Start with an arginine. It sat on a helix of the target with its positive charge within reach of the binder, and around it lay loops rich in glycine, one of them carrying a glutamate and a tryptophan. Any binder landing here had to satisfy a charge, cover a greasy patch beside it, and settle against loops that offered more backbone than side chain.

The target was a TIGR01244 family protein from Rhizobiaceae, possibly a single domain of it: MQVRDITPNFHVTGQLRPADISKAAEAGYCAVICMRPDGEGWGQPKFSEIEAAGKASNIAVHYIPVGGPAVPMEQARKLRALLNETEGPVLAFCASGQRCAGLYQMAQQFGG

The binder was an antibody Fv, a VH paired with a VL, and it began as follows: VH: EVQLQQSGPGLVKPSQTLSLTCAISGDSVTNYRAFWNWIRQSPSRGLEWLGRTLYALVWENDYAVSVKSRITINPDTSKNQFSLQLNSVTPEDTAVYYCARFLWTGPEDKDPRGIAVWGQGTMVTVSS VL: QAVVTQPASVSGSPGQSITISCTGTSSDVRIDDYVSWYQQHPGKAPKLIIYEVSKRPSGISYRFSGSKSGNTASLTISGLQAEDEANYYCSSGAGGSSFGGGTKVTVL

A model of the two together, with the target as the first chain:
């Protein structure tokens, strides 16, 4: 799991599997954000599988897809609201982590 | 109506670079709901996905493992186009090459989720 | 690399129904819920006829239907007509990144 720190409290990575969610919890993340829309790539876990792994590990898992039919500005507002409500480090993932970093930069326009 | 118009040479010598361009009308290469693909077809291999470029806040490329070391797909926002470069070609690269738009639609859209728009195809022969 | 397999050919007489299968290549290489079907006549680009397993784009005849059970998706063409003679490709994956080998449909 190759993680890049955008800020001390916002980290990004590539595609996670359900088994990686328990590792994120053990590493001290308060939440995981799935930013890859379901059905984008072959062999991609469904968000429901990631969410179930989060429940099993007692870590919050959120779905803020970037790409697909979702409107980017609306997703950026959701991310800003989530970060405002979250105390501690958050791990976001997409295919490579680059979309996650982009959405974070867009979200800064709403109160950051 | 969205249309894709291909251009590029149909004959390429071995070891050279195959270069094709796909011009988009009726849509934007920066449409965040679109993946811009190159797909080729030969009698021996059928339809073969080569790769795509997409804009989802950043530009992302994804390439088939079989060609990943030789392929580049570039968007050109000023011309509303995207290109294919395939380096170091061999006769096994002889095929009809298509550009194609995968559209990721939402519930309110009437357009299908998938590849409904294809370029006209370019027959590329790799021969000395 | 193909992650799905299709029969090489299927034939039927006018008015009959035929079915083309699209199967994940193993228990570990499986189809998803975004199976698409394409019809291709000689010299033409493929045409999308089914998406998301069973949905038809506007303008596609209801004679074309799709379904999925387990690791196999199926395209059914009912009321077979001469113009249905073509190659048919399935794909799995939202980006259209995996195509089957194609099935030649012959109308007898």
């Amino acid at each position: 799991m190759q993680v890049r720190d955008i800020t001390p409290n916002f980290h990004v990575t590539g595609q996670l599997r359900p088994a990686d969610i328990s590792k994120a919890a053990e590493a001290g993340y308060c939440a995981v954000i799935c930013m890859r829309p379901d059905g984008e790539g072959w062999g991609q876990p469904k968000f429901s599988e990631i969410e179930a792994a989060g429940k099993a590990s007692n870590i919050a898992v959120h779905y803020i897809p970037v790409g697909g039919p979702a409107v980017p500005m609306e997703q950026a507002r959701k991310l800003r609201a989530l970060l405002n409500e979250t105390e501690g480090p958050v791990l976001a993932f997409c295919a490579s982590g680059q979309r996650c970093a982009g959405l974070y930069q867009m979200a800064q326009q709403f109160g950051g | 109506e969205v249309q894709l118009q291909q251009s590029g040479p149909g004959l390429v010598k071995p070891s050279q670079t195959l270069s094709l361009t796909c011009a988009i009308s009726g849509d934007s290469v920066t449409n965040y709901r679109a993946f811009w693909n190159w797909i080729r077809q030969s009698p021996s291999r059928g339809l073969e996905w080569l790769g795509r470029t997409l804009y989802a806040l950043v530009w992302e490329n994804d390439y088939a493992v079989s060609v990943k070391s030789r392929i580049t797909i570039n968007p050109d926002t000023s011309k509303n186009q995207f290109s294919l470069q395939l380096n170091s070609v061999t006769p096994e690269d002889t095929a009809v090459y298509y550009c194609a738009r995968f559209l990721w639609t939402g519930p309110e859209d009437k357009d299908p989720r998938g590849i409904a728009v294809w370029g006209q195809g370019t027959m590329v022969t790799v021969s000395s | 690399q193909a992650v799905v397999t299709q029969p090489a050919s299927v034939s039927g007489s006018p008015g009959q129904s035929i079915t083309i299968s699209c199967t994940g290549t193993s228990s570990d290489v499986r189809i998803d819920d975004y199976v698409s079907w394409y019809q291709q006549h000689p010299g033409k680009a493929p045409k999308l006829i089914i998406y998301e397993v069973s949905k038809r784009p506007s303008g596609i005849s209801y004679r074309f239907s799709g379904s999925k059970s387990g690791n196999t998706a199926s395209l059914t063409i009912s009321g077979l007509q001469a113009e249905d003679e073509a190659n048919y490709y399935c794909s799995s994956g939202a980006g259209g990144s995996s195509f089957g080998g194609g099935t030649k449909v012959t109308v007898l």

Residues are numbered straight along each chain as shown, not by an antibody scheme. Structures and binding changes alike were judged by a prediction model, and nothing was measured in the lab.

That arginine was target Arg99. In the starting model, VH Glu60 formed a salt bridge with it. VH Leu57 sat in the greasy patch made by target Val66, Pro72, Leu103 and Met106. VH Trp104, in CDR-H3, spread over the loop from target Pro37 to Glu40 and also touched Gly68 and Pro69. This was the first current lead.

The first variant carried two VH mutations, Tyr32Lys in CDR-H1 and Ala56Leu in CDR-H2. Computed binding went down, so the lead stayed put. Tyr32 had rested on target Val71 and Pro72, while Lys32 kept only a faint touch on Pro72. Leu56 still met Arg99 and added Gly67. One likely reason for the loss is that a charged lysine suits a greasy surface less well than an aromatic ring.

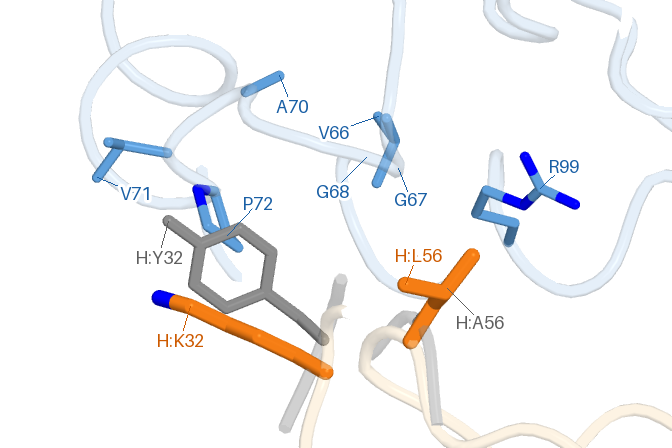
VH Ala56Leu and Tyr32Lys, with the old side chains in gray, the new ones in orange and target residues, including Gly67, Arg99, Val71 and Pro72, in blue. Only one of the repeated predictions is pictured each time, with dashes for its possible hydrogen bonds; the text counts only contacts that most of the models share.

Next came three VH mutations: Val58Ile in CDR-H2, with Trp104His and Ile115Val in CDR-H3. The model gave a predicted gain, and all three were carried forward. Ile58 held the same neighbours as Val58, target Gln98 and Arg99. His104 touched fewer residues than Trp104, keeping Pro37, Gly68 and Pro69, but its side chain gained a hydrogen bond to the backbone of Asp38. Position 115 had no steady contact before or after. The histidine's polarity may have helped, though the three changes were never separated.

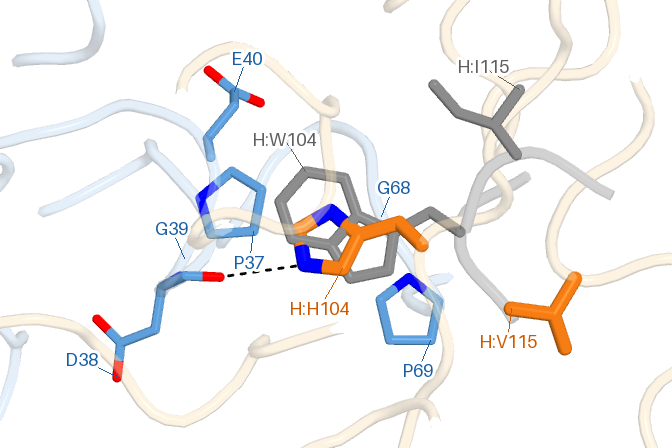
VH Trp104His and Ile115Val beside target Pro37, Asp38, Gly39, Glu40, Gly68 and Pro69.

On that lead, the next variant combined VH Tyr32Ser, VH Leu54Phe in CDR-H2 and VL Ala94Pro in CDR-L3. It was predicted to boost binding again, and became the current lead. Ser32 gave up the tyrosine's contacts with target Ala70, Val71 and Pro72, and instead hydrogen-bonded to the backbone of Gly68 through both its side chain and its own backbone. Phe54 reached Glu40, where Leu54 had no steady partner. Pro94 swapped a backbone hydrogen bond with Gly39 for contacts with Glu40, Gly41 and Trp42. A small polar residue probably suits the exposed backbone at Gly68, but credit for the gain has to be shared.

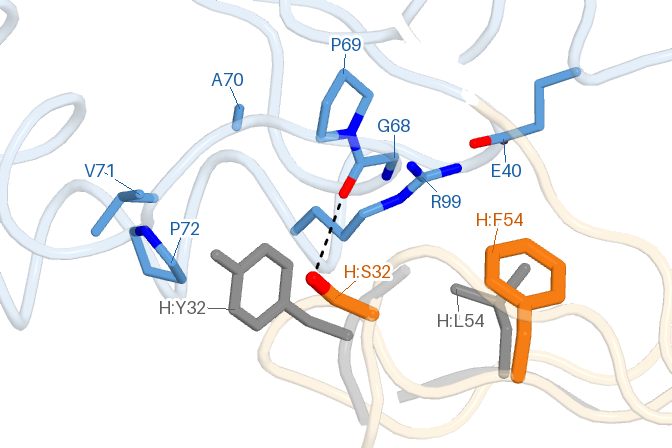
VH Tyr32Ser and Leu54Phe, drawn with target Glu40, Gly68, Pro69, Ala70, Val71, Pro72 and Arg99.

Then came VH Ser32Asn, VH Leu57Asn and VL Asp33Gln, the last in CDR-L1. The predicted loss was large, and none was kept. Asn32 lost both hydrogen bonds to target Gly68. Asn57 still touched Val66 and Pro72 but let go of Leu103 and Met106. Gln33, having no charge, could not keep the salt bridge that Asp33 had made with Lys46. Any of these could have hurt, and the variant cannot say which mattered most.

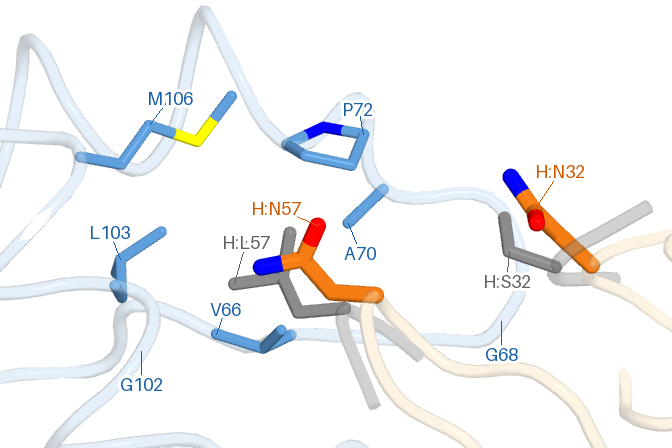
VH Leu57Asn and Ser32Asn near target Val66, Gly68, Ala70, Pro72, Gly102, Leu103 and Met106.

A further variant put VH Ser32Thr together with VH His104Trp and VL Pro94Asp. It was predicted to diminish binding, and the lead held. Thr32 kept both of serine's hydrogen bonds to target Gly68, so its contacts offer no explanation. Trp104 lost Pro37 and the bond to the Asp38 backbone, while Asp94 kept only Gly39 in place of Glu40, Gly41 and Trp42. The loss may reflect the bulkier, less polar tryptophan, the aspartate, or both.

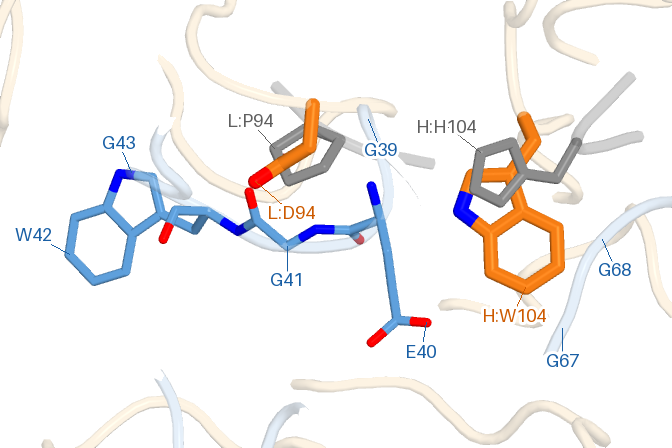
VH His104Trp and VL Pro94Asp, with target Gly39, Glu40, Gly41, Trp42, Gly43, Gly67 and Gly68.

Two VH mutations followed, Phe54Leu and His104Asn. Here too there was a predicted loss, and the lead was unchanged. Leu54 dropped the contact with target Glu40 and merely brushed Arg99. Asn104 stayed near Pro37, Asp38, Glu40, Gly68 and Pro69, but only loosely, without histidine's hydrogen bond. Both mutations removed an aromatic ring, which may be why the contacts thinned.

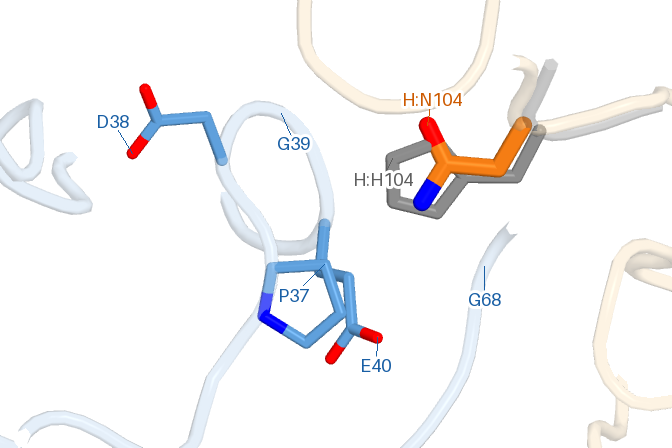
VH His104Asn in the loop region of target Pro37, Asp38, Gly39, Glu40 and Gly68.

The following variant had VH Phe35Leu in CDR-H1, VH Leu57Glu and VL Arg30Lys in CDR-L1. Computed binding dropped sharply, and the lead stayed as it was. Leu35 lost the contact that Phe35 had made with target Glu40. Glu57 held on to Val66 and Pro72 but not Leu103 or Met106. On the light chain, Arg30 had only grazed Trp42, and Lys30 touched nothing steadily. A negative charge in a greasy patch is a plausible culprit, though Phe35Leu may have contributed.

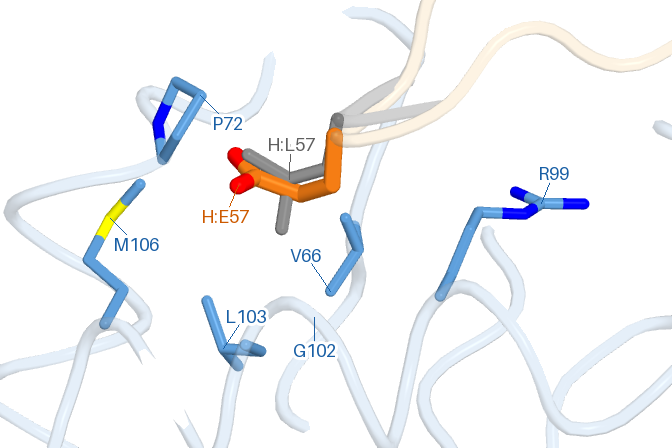
VH Leu57Glu among target Val66, Pro72, Arg99, Gly102, Leu103 and Met106.

VH Ser32Phe was then tried with VH Gly106Asn in CDR-H3 and VL Gly95Glu in CDR-L3. This brought a large predicted loss, so none of it was carried forward. Phe32 kept the backbone hydrogen bond with target Gly68 and gained Pro72, but it had no polar side chain to replace serine's second bond. Asn106 settled against Pro69, which Gly106 had scarcely met. Glu95 came near Gly39 and Glu40, where its negative charge may have been unwelcome.

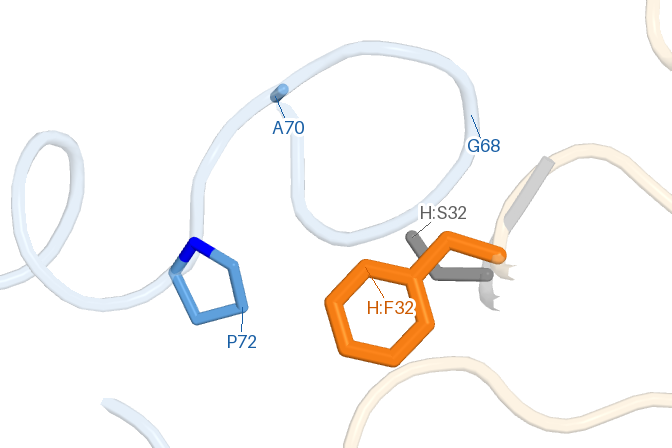
VH Ser32Phe alongside target Gly68, Ala70 and Pro72.

Tyrosine came back in the next variant, as VH Ser32Tyr, paired with VL Pro94Ser. Binding was predicted to weaken, and the lead remained. Tyr32 kept its backbone bond to target Gly68 and packed against Gly68 and Pro69, but the side-chain hydrogen bond was gone. Ser94 recovered a backbone hydrogen bond with Gly39 and gave up proline's contacts with Glu40, Gly41 and Trp42. The smaller serine may simply have covered less of that loop.

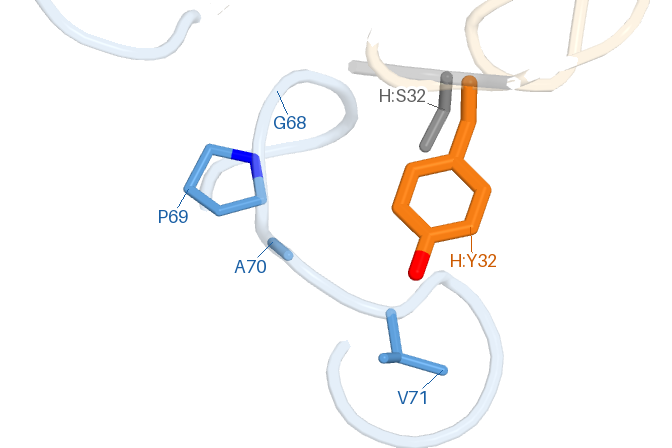
VH Ser32Tyr facing target Gly68, Pro69, Ala70 and Val71.

Three VH mutations came next: Leu57Val, Ile58Pro and Thr105Ile. The outcome was a large predicted loss, and all three were dropped. Val57 touched target Pro72, Gly102 and Met106 but lost Val66 and Leu103. Pro58 was left with only loose contact with Gln98 and Arg99, and Ile105 lost a faint touch on Pro69. Valine is greasy like leucine but shorter, which may explain the poorer cover.

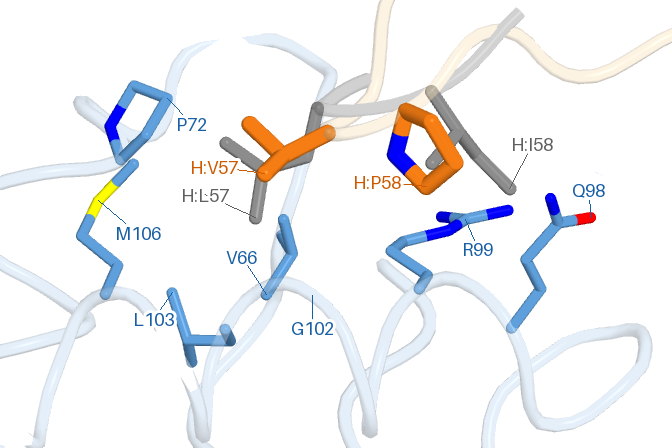
VH Leu57Val and Ile58Pro with target Val66, Pro72, Gln98, Arg99, Gly102, Leu103 and Met106.

Another CDR-H3 pair was VH Gly106Asp and Arg113Lys. Computed binding went up, and both mutations joined the current lead. Asp106 packed against target Pro69, where Gly106 had hardly made contact. Lys113, however, lost the hydrogen bond that Arg113's side chain had made to the backbone of Gly39, and His104 lost its bond to the backbone of Asp38. On balance, the contacts do not clearly explain the gain.

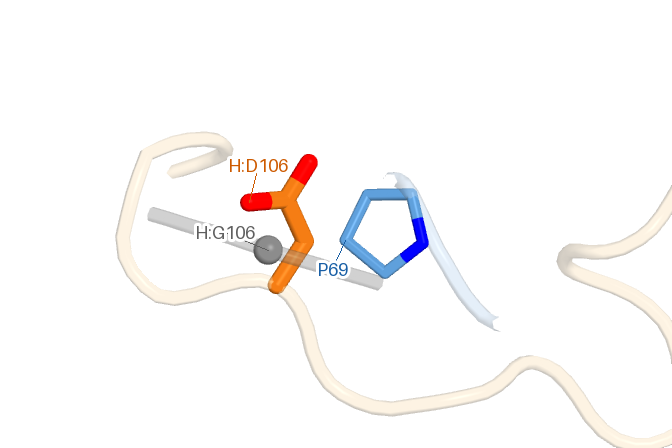
VH Gly106Asp next to target Pro69.

From this lead, VH Ala56Glu was combined with VL Val29Ile and VL Gly93Asn. The model predicted a severe loss, and the lead was kept. On paper Glu56 looked well connected, with a salt bridge to target Arg99, a side-chain hydrogen bond to the backbone of Gly68 and contact with Gly67. It also sat close to Glu40, and repulsion between the two negative charges may have cost more than the salt bridge returned. On the light chain, Ile29 gained Trp42, Asn93 made only light contacts, and Pro94 lost Gly39 and Glu40.

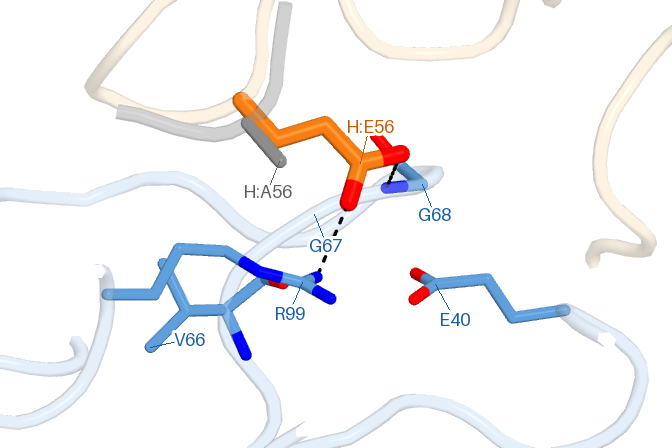
VH Ala56Glu near target Glu40, Val66, Gly67, Gly68 and Arg99.

Three more VH mutations were Arg33Lys, Phe54Gln and Ile58Gln. Together they were predicted to diminish binding heavily, and the lead did not move. Lys33 shifted from target Gly68 to Pro69. Gln54 only skimmed Glu40 and Gly68, and Gln58 kept Gln98 but lost Arg99. Replacing two greasy side chains with polar ones probably weakened the packing.

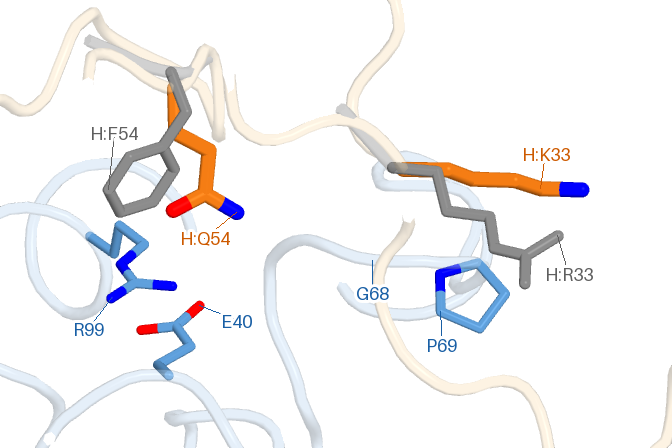
VH Arg33Lys and Phe54Gln around target Glu40, Gly68, Pro69 and Arg99.

VH Ser32Tyr was also tested with VH Phe54Leu and VL Pro94Ala. It suffered a large predicted loss, and nothing was carried forward. Tyr32 packed on target Ala70, Val71 and Pro72 but lost serine's side-chain bond to Gly68. Leu54 had no steady partner, and Ala94 returned to a backbone hydrogen bond with Gly39 in place of proline's packing. All three positions had gone back to their starting residues, and the smaller side chains at 54 and 94 probably covered less surface.

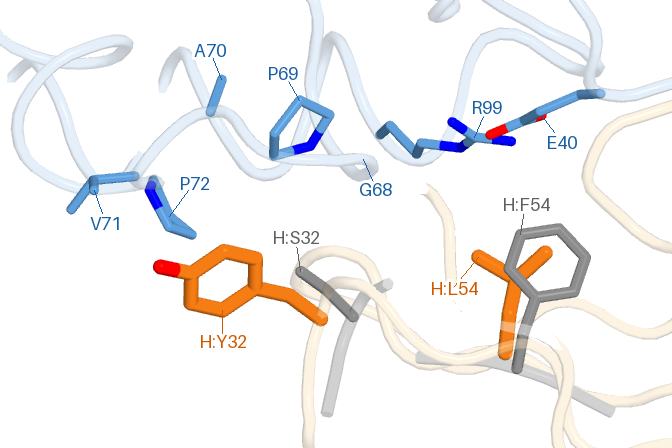
VH Ser32Tyr and Phe54Leu, shown with target Glu40, Gly68, Pro69, Ala70, Val71, Pro72 and Arg99.

That left the variant with VH Gly106Asp and Arg113Lys as the best overall, with a large predicted gain over the start. It also carried VH Tyr32Ser, Leu54Phe, Val58Ile, Trp104His and Ile115Val, and VL Ala94Pro. Its full sequence was: VH: EVQLQQSGPGLVKPSQTLSLTCAISGDSVTNSRAFWNWIRQSPSRGLEWLGRTFYALIWENDYAVSVKSRITINPDTSKNQFSLQLNSVTPEDTAVYYCARFLHTDPEDKDPKGVAVWGQGTMVTVSS VL: QAVVTQPASVSGSPGQSITISCTGTSSDVRIDDYVSWYQQHPGKAPKLIIYEVSKRPSGISYRFSGSKSGNTASLTISGLQAEDEANYYCSSGPGGSSFGGGTKVTVL

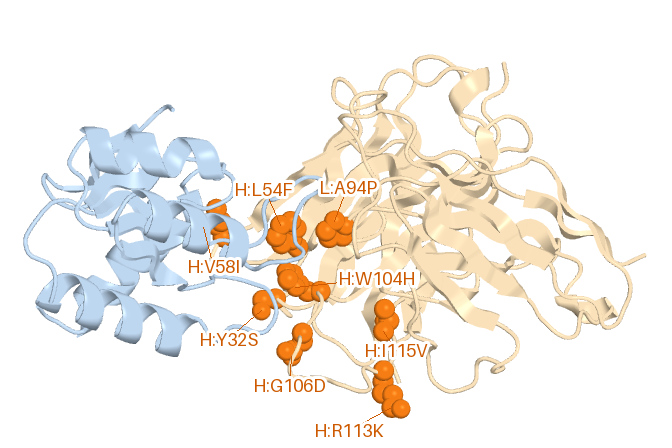
The whole final complex, with the target in pale blue, the binder in pale orange and the side chains that differ from the start as orange spheres.

So what does this target want from a binder, as far as the predictions go? Mutations nearly always came in groups, so these are leanings, not proofs.

At VH 57 they favor leucine, filling the patch around target Val66 and Leu103; asparagine, glutamate and the shorter valine all came with large losses. Beside it, VH 58 wants a greasy, branched side chain against Gln98 and Arg99, with isoleucine in the best design and proline and glutamine in poor ones. VH Glu60 supplies the negative charge for Arg99. A second one at VH 56 is best avoided, since it falls close to Glu40, and alanine served better there than leucine too.

At VH 32, the predictions favor a small serine that can hydrogen-bond to the backbone of Gly68. Lysine, asparagine, phenylalanine and tyrosine all appeared in losing variants, as did threonine, even with the same bonds. VH 54 wants phenylalanine against Glu40, rather than leucine or glutamine. VH 104 favors histidine, aromatic yet polar, over tryptophan or asparagine. Aspartate at VH 106 looks promising, but its benefit was never separated from that of Arg113Lys.

On the light chain, proline at VL 94 was favored over aspartate, serine and alanine for covering the loop around Glu40 and Gly41. Keeping VL Asp33 opposite Lys46 is sensible, though its loss was only seen in company. Above all, avoid putting polar or charged groups into the greasy patch, and avoid adding negative charge near Glu40.